# Side-chain replacements in a minibinder against a thioesterase domain-containing protein

The target is a thioesterase domain-containing protein, or possibly one domain of it. Its binding site combines a strand, parts of helices, adjoining loops and the N-terminus of the chain.

Target sequence: MRVAPYFIEEYVRWSDVDFAGIIFYGSYVRFFEIAETELFRACGLAYAQVFDRYDVFLPRKAVHSEFYSPARLDDRLRVATYVGRIGTTSLTLNFDVFRGTGQALTAAGWMVLVCVDRKQLRPRPLPAALIEALAPHTLSLEAARAQLGAALPAP

Starting minibinder, 81 residues: RRYRVESVTVLAHKVEDDEGYVLFRAVVDGATYTVNAPVRRDGDRWRAVELNVIDGDDPDVVAALQPPYDGDPDAADVRVR

Co-folded model of the target and the binder:
Amino acid sequence: MRVAPYFIEEYVRWSDVDFAGIIFYGSYVRFFEIAETELFRACGLAYAQVFDRYDVFLPRKAVHSEFYSPARLDDRLRVATYVGRIGTTSLTLNFDVFRGTGQALTAAGWMVLVCVDRKQLRPRPLPAALIEALAPHTLSLEAARAQLGAALPAP
Amino acid sequence: RRYRVESVTVLAHKVEDDEGYVLFRAVVDGATYTVNAPVRRDGDRWRAVELNVIDGDDPDVVAALQPPYDGDPDAADVRVR
């Protein structure tokens, strides 16, 4: 069994772009949120199940994105998601974004999720079962990019 | 060079047929290393295909880490040269 990033595909929509049809910087947060949700679902961790089973929430503490080349209205984006860090009470999801069938990164980013107790909203340790369920998609940025054949576009 | 392994904890492992992975955390000389190691059965033993280092920054320690044998969470042993 291999460890690897998890992929989704999404189109750039009219609500994602400016008047020239070029993606807004902030639109990548929507793609990252979809990718996060689908990764968790694929691991048997649909959010309602996580919240109910472990009595936790996973609020986002930080989000970061870098933009390497423009995406345009109707572009198909492939978003590769992987767990790049596991702390005691937090984890970091990494996102690598490609347009169409190419291997040049159009954008990349990360998102920090903090595990909090559902009732008190205080940080608590990540449930062991959550770490275990995400393990098939837990790998370093370097390993993930090597597997993806990822390249930054020429300046 | 001699490394002091203070602890090894298996965070997750799964084996299915001849393939699997071991996600483990080791404390070596006071520093924490978190590694996901895909493994493959080779005869009577398991062998790491690669080491995906999530945390830990000393490249000599990283190169010396060995995943726990046979997918057994209690059989942790970190060997270094």

The site includes target strand residues V83 to I86, the stretch from I131 to S140, and M1 to V3. The binder approaches it with side chains carried on strands. All structures and outcomes described here come from computation, not from measurement. Each trial modifies the reference, meaning the best design so far, and is compared with it. Replacements always refer to the binder.

## Trial 1. Y21->F, V22->I and I54->G

Under Y21->F, V22->I and I54->G, predicted binding to the target is much worse. In the reference, binder Y21 lies against target M1, V3, A135 and P136, binder I54 meets target R85, T138 and L139, and binder V22 makes no consistent contact. The variant cannot be placed reliably. Losing the tyrosine hydroxyl or the whole isoleucine side chain could be responsible, but the effects are not separated.

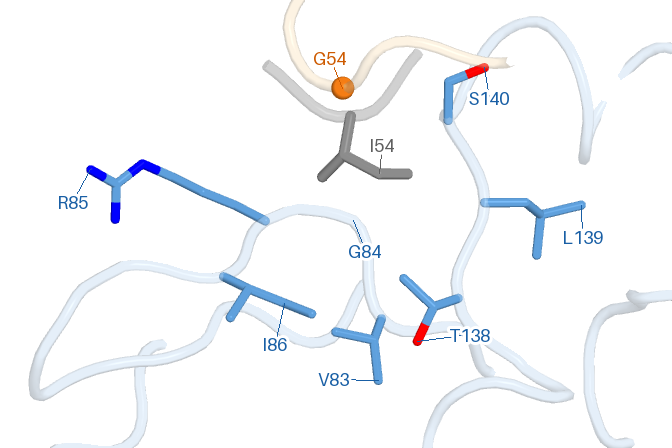
I54->G overlaid on the reference pose near target R85, I86, T138 and L139, with the old side chain gray, the new one orange and target residues blue. Throughout, dashed lines are the polar contacts of just the one model drawn; only those that persist from model to model count as bonds in the text.

## Trial 2. G20->V

With G20->V, the binder is predicted to hold the target far less firmly. Binder G20 only grazes target M1, yet valine here leaves no dependable binding arrangement. Glycine may allow a backbone shape or close fit in strand 2 that a branched side chain prevents.

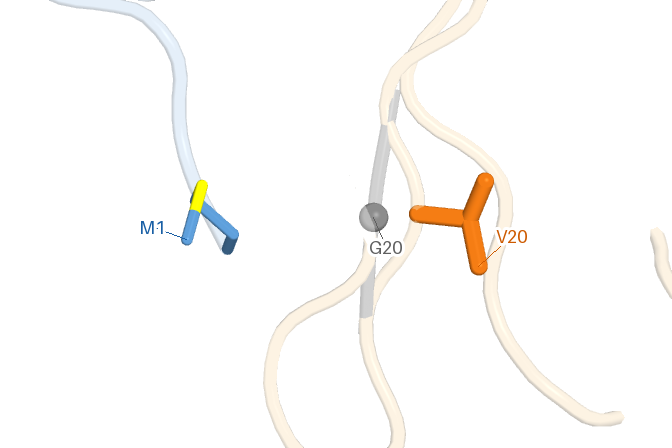
G20->V overlaid on the reference pose, beside target M1.

## Trial 3. I54->V and D70->E

The computed affinity of the variant with I54->V and D70->E comes out ahead of the reference. Binder V54 keeps the contacts with target R85, T138 and L139, adds G84 and I86, and forms a backbone-to-backbone hydrogen bond with I86. Valine retains the branching that suits a strand, and its smaller size may let the two backbones approach. Binder position 70 stays out of contact, so valine is the likelier cause, although it is not tested alone. Both replacements are carried forward.

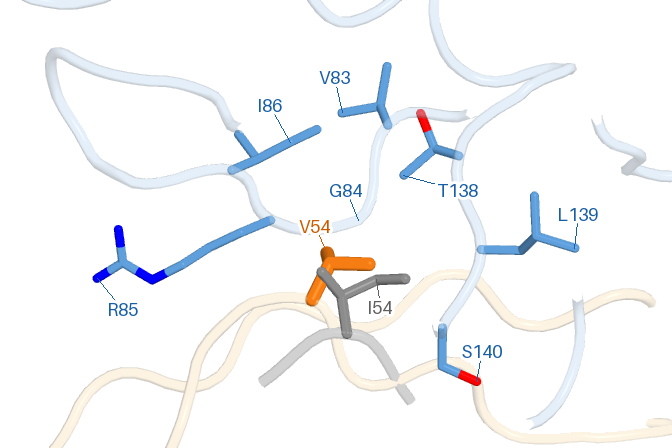
I54->V among target G84, R85, I86, T138 and L139.

## Trial 4. A26->V

Under A26->V, modelled binding is much worse. Neither residue at this strand 2 position engages the target steadily. Elsewhere, binder P38 gains contact with target V3, while binder V54 loses its packing against target R85 and I86. The added bulk may shift the binder's sheet on the site, although this is an indirect inference.

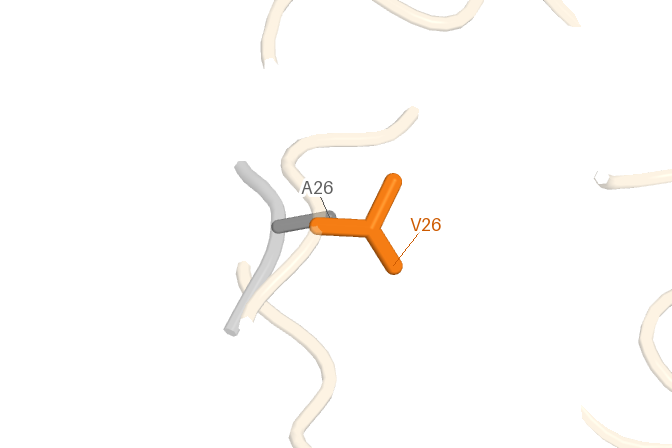
A26->V, with no target residue near enough to draw.

## Trial 5. R40->Y, E50->H and V53->I

With R40->Y, E50->H and V53->I, the binder is expected to grip the target much less firmly. In the reference, binder R40 has no stable contact, binder E50 brushes target V3, A143 and Q147, and binder V53 skims target G84 and S140. The variant has no well-defined placement, which these marginal contacts do not explain.

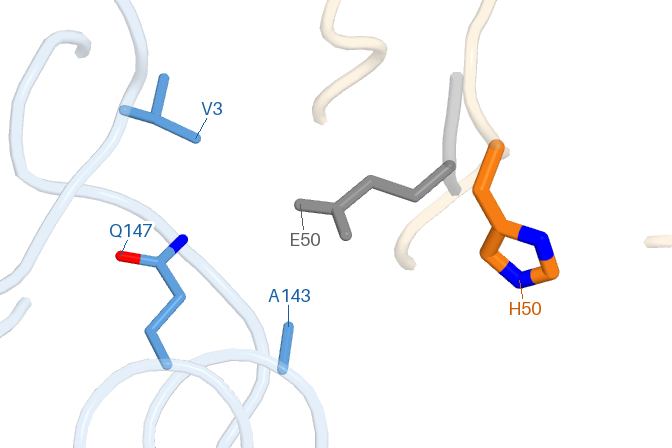
E50->H overlaid on the reference pose, near target V3, A143 and Q147.

## Trial 6. L23->P

The predicted affinity of the L23->P variant falls far behind that of the reference. Binder L23 lightly touches target I86, I131 and A135, and with proline no convincing complex emerges. Proline lacks an amide hydrogen and restricts the backbone, so distortion of strand 2 probably matters more than the loss of these light contacts.

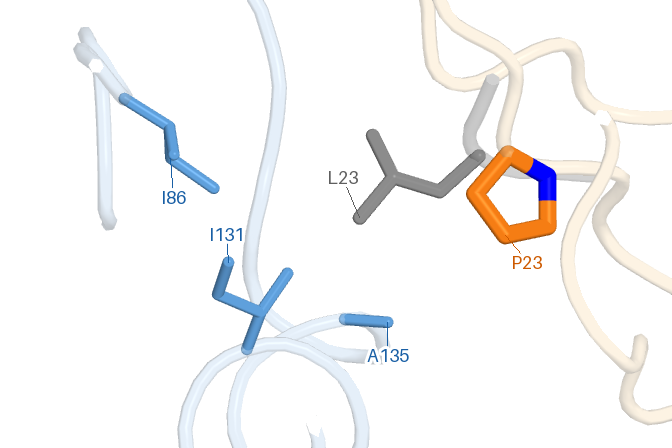
L23->P overlaid on the reference pose, near target I86, I131 and A135.

## Trial 7. L11->F, E19->K and N52->P

Under L11->F, E19->K and N52->P, computed binding is much worse, and the binder's position becomes uncertain. In the reference, binder L11 rests on target I131 and binder E19 on target R2. Binder N52 lies against target L139 and hydrogen-bonds to S140, including its backbone. Proline would remove those bonds, lysine would bring positive charge beside an arginine, and phenylalanine might crowd target I131. Any of these could contribute.

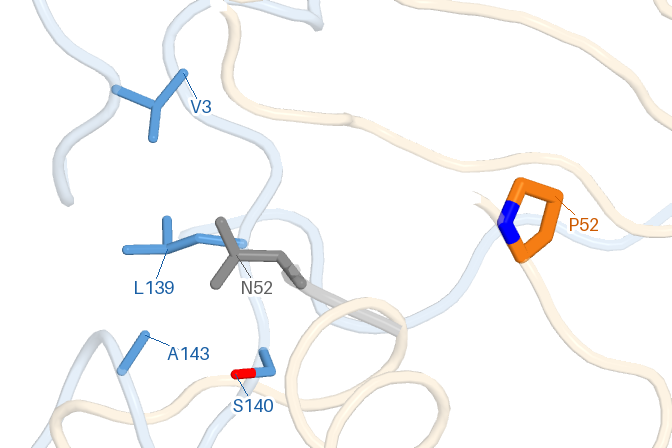
N52->P overlaid on the reference pose, near target V3, L139, S140 and A143.

## Trial 8. E50->A

With E50->A, the binder is predicted to hold the target less firmly. Binder E50 reaches from a loop to make glancing contact with target V3, A143 and Q147, whereas alanine makes no steady contact. The length or charge of glutamate therefore appears useful even at the rim of the interface.

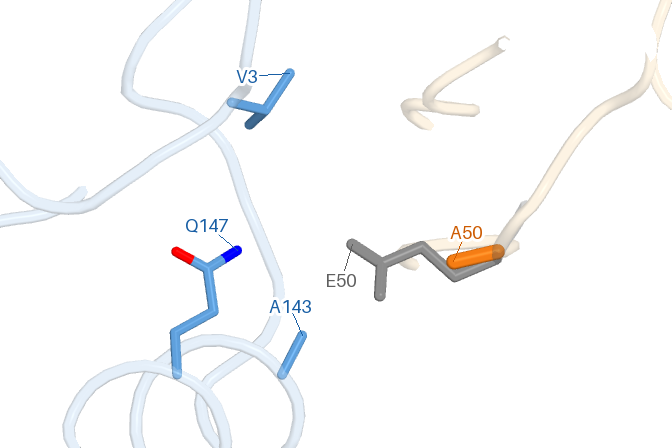
E50->A near target V3, A143 and Q147.

## Trial 9. A26->V, A63->P and G71->V

The modelled affinity of the variant with A26->V, A63->P and G71->V comes out ahead of the reference. None of these positions contacts the target consistently, before or after. As in trial 4, binder P38 gains target V3 and binder V54 loses packing with target R85 and I86, but now binder D55 also settles against I86.

Since A26->V alone is strongly unfavorable, A63->P in helix 1, G71->V in strand 6, or both apparently compensate, perhaps by adjusting the fold. All three replacements are carried forward.

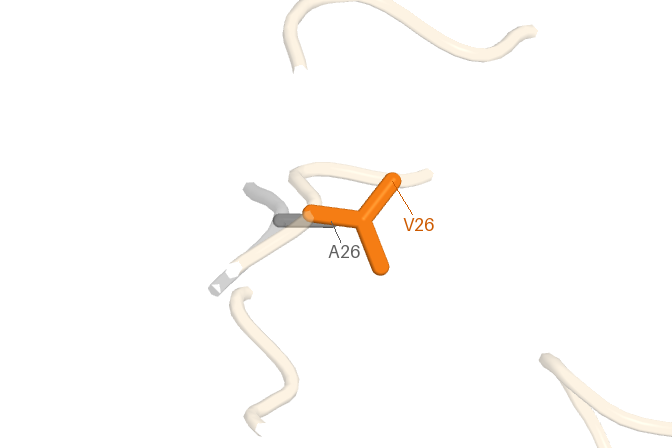
A26->V, with no target residue within drawing range.

## Trial 10. A12->N

Under A12->N, predicted binding is much worse. Binder A12, on strand 1, sits against the helical target residue E132, and the asparagine variant finds no reliable orientation. A methyl group probably fits this close approach better than a larger amide that needs hydrogen-bond partners.

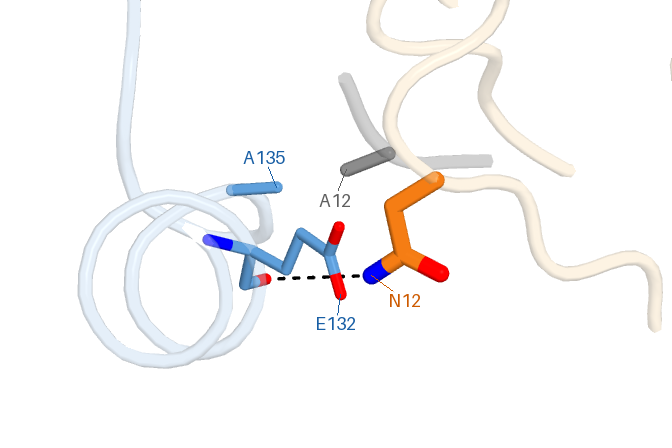
A12->N beside target E132 and A135.

## Trial 11. E16->K, P67->E and E70->D

With E16->K, P67->E and E70->D, the binder is expected to hold the target less firmly. Binder E16 lies against target R2 and forms a salt bridge with it, whereas K16 only brushes target M1. Binder positions 67 and 70 remain out of steady contact. Binder K14, E19 and Y21 gain packing with target M1, evidently without making up the deficit. The charge reversal is the most direct explanation, though it is not isolated.

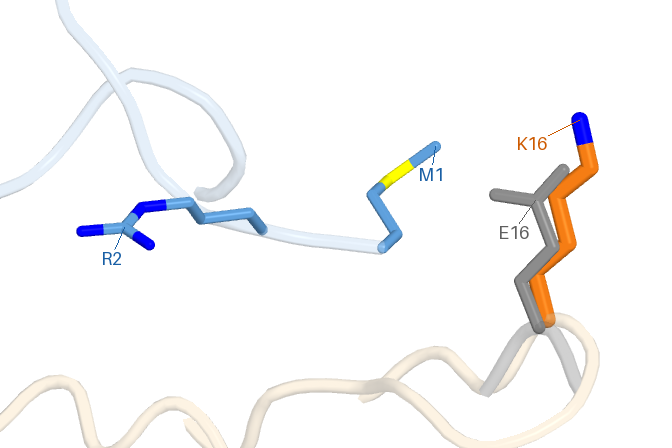
E16->K beside target M1 and R2.

## Trial 12. E19->Q, Y21->W and P38->E

The computed affinity of the variant with E19->Q, Y21->W and P38->E falls far behind the reference, with no trustworthy placement. Beforehand, binder E19 hydrogen-bonds to the backbone of target M1 and contacts R2. Binder Y21 nestles among target R2, V3, A135 and P136, and binder P38 meets target V3. Tryptophan may be too large for this space, and glutamate may suit the nonpolar V3 poorly, but the individual contributions are unknown.

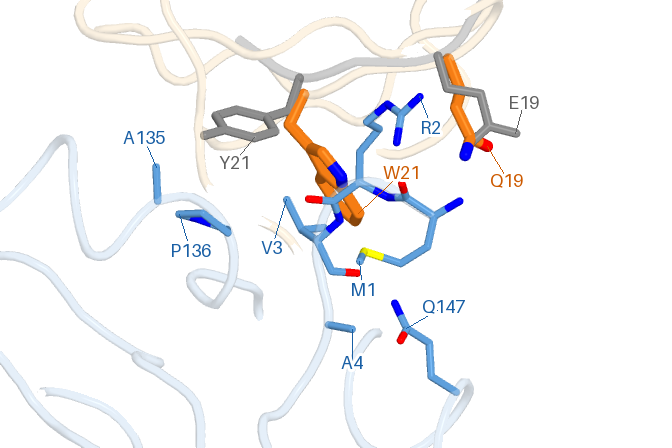
Y21->W and E19->Q overlaid on the reference pose, near target M1, R2, V3, A135 and P136.

## Trial 13. N36->L and E50->V

Under N36->L and E50->V, modelled binding is much worse, and the complex is poorly defined. Binder N36 hydrogen-bonds to the backbone of target A135 and T138, which a leucine side chain cannot do despite its similar size. That loss is a plausible cause. However, valine also replaces binder E50 beside target V3, A143 and Q147, where trial 8 already suggests a cost.

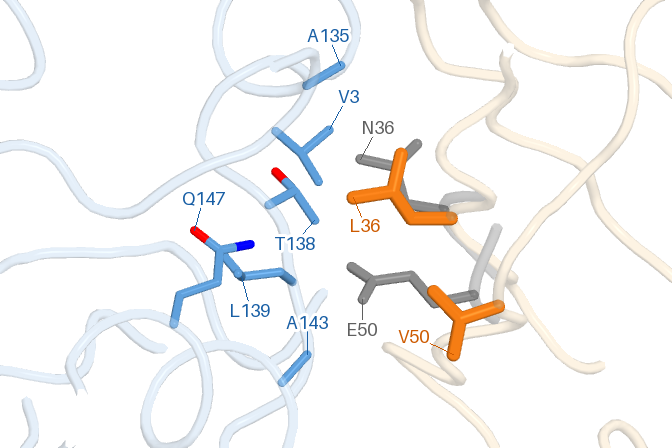
N36->L and E50->V overlaid on the reference pose, near target V3, A135, T138, A143 and Q147.

## Trial 14. Q66->T, P68->R and D77->R

With Q66->T, P68->R and D77->R, the binder is predicted to hold the target more firmly. These positions lie in a loop, strand 6 and strand 7, respectively, and none engages the target steadily in either design. Contacts therefore do not explain the gain, which might reflect the more positive charge or an effect on the fold. All three replacements are carried forward.

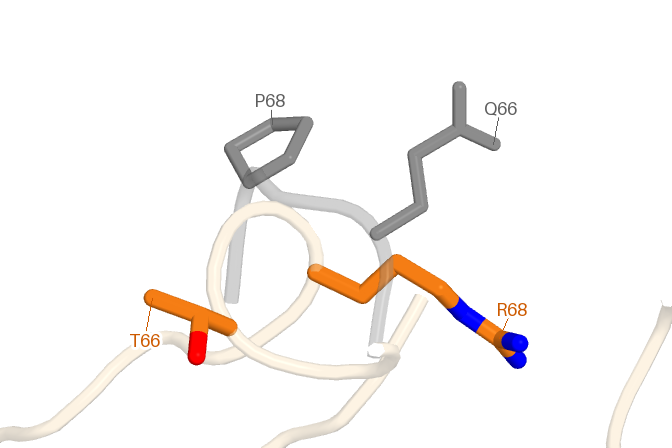
Q66->T and P68->R, with the previous binder overlaid on the new pose and no target residue near enough to draw.

## Trial 15. L11->F, L23->V and V53->D

The expected affinity of the variant with L11->F, L23->V and V53->D trails the reference by a wide margin. In the reference, binder L11 rests on target I131, binder L23 grazes target I131 and A135, and binder V53 grazes target S140. The variant cannot be positioned with confidence. Changing both leucines may spoil the fit around target I131, and aspartate is generally a poor strand former, but neither explanation is tested separately.

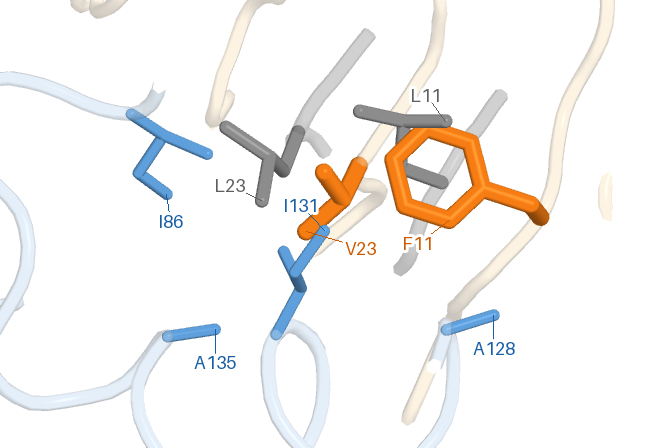
L11->F and L23->V near target I86, A128, I131 and A135.

## Trial 16. V39->L

Under V39->L, predicted binding is better. Neither side chain at this strand 3 position makes a lasting target contact, but binder Y21 gains packing against target M1. Leucine may alter packing within the binder and so present the tyrosine more favorably. The replacement is carried forward.

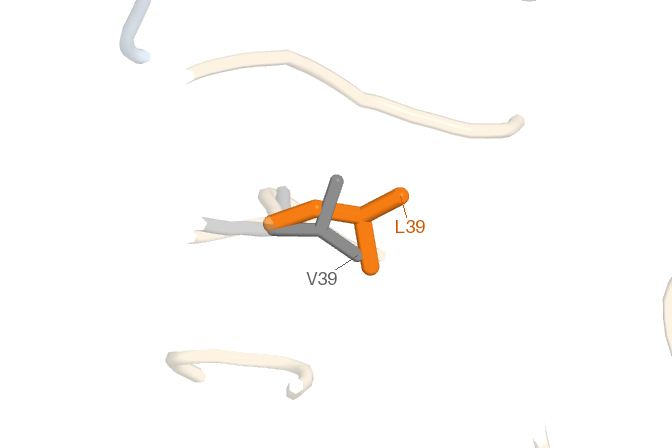
V39->L, with no target residue close enough to show.

## Trial 17. A12->K and Y21->F

With A12->K and Y21->F, the binder is computed to hold the target far less firmly, and no credible arrangement emerges. In the reference, binder A12 meets target E132, and binder Y21 meets target M1, V3, A135 and P136. Lysine could in principle pair with E132 but, like asparagine, may be too large here. Phenylalanine keeps the ring and loses the hydroxyl, whose importance remains unresolved because Y21->F never appears alone.

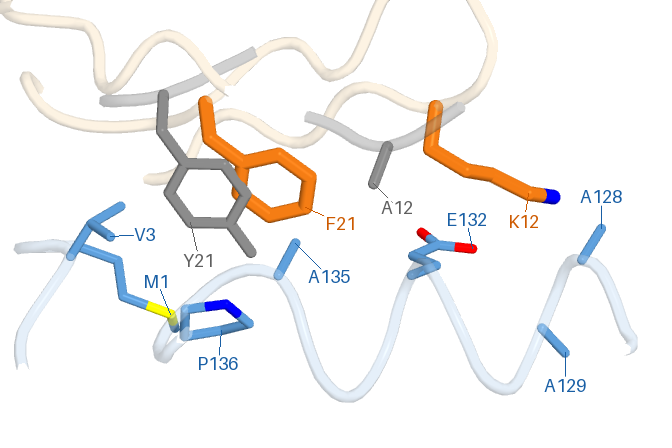
Y21->F and A12->K near target M1, V3, E132, A135 and P136.

## The resulting design and the preferences of the site

The best design overall is that of trial 16, which is predicted to bind far better than the start and has a confidently modelled interface. It carries A26->V, V39->L, I54->V, A63->P, Q66->T, P68->R, D70->E, G71->V and D77->R.

Final sequence: RRYRVESVTVLAHKVEDDEGYVLFRVVVDGATYTVNAPLRRDGDRWRAVELNVVDGDDPDVVPALTPRYEVDPDAARVRVR

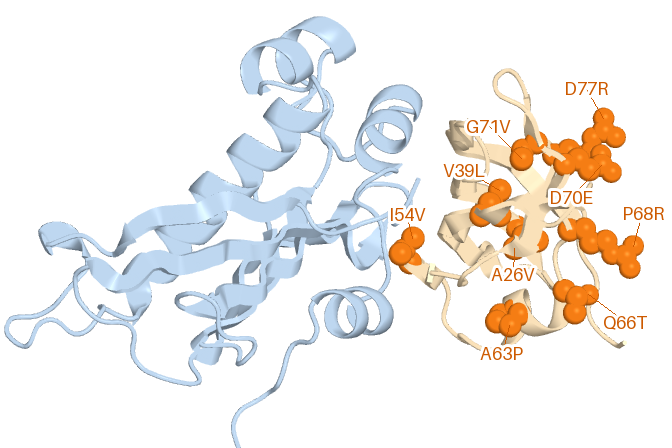
The whole final complex, with the target pale blue, the binder pale orange and side chains that differ from the start as orange spheres.

The predictions favor a compact, branched side chain at binder position 54, where valine contacts target G84, T138 and L139 and pairs its backbone with I86, against which binder D55 also rests. They favor keeping hydrogen-bonding amides at binder N36, for the backbone of target A135 and T138, and at binder N52, for target S140. Along the target helix, the preferred binder side chains are aliphatic: L11 against I131, L23 against A135, and the small A12 against E132.

Near the target's N-terminus, the favored design keeps the aromatic binder Y21 spanning target M1, V3, A135 and P136, supported by binder K14 and E19 at M1 and binder P38 at V3. The predictions also favor retaining glutamate at binder positions 16, 19 and 50, although only position 50 is tested alone.

They disfavor enlarging binder G20 or A12 and placing proline at position 23. With less certainty, because the replacements come in groups, they disfavor proline at 52, glycine at 54, bulkier aromatics at 11 or 21, and lysine near target R2. Every retained replacement except I54->V lies outside steady target contact, so the predictions favor preserving the binding face while varying the supporting fold, where the value of a replacement can depend on those made with it.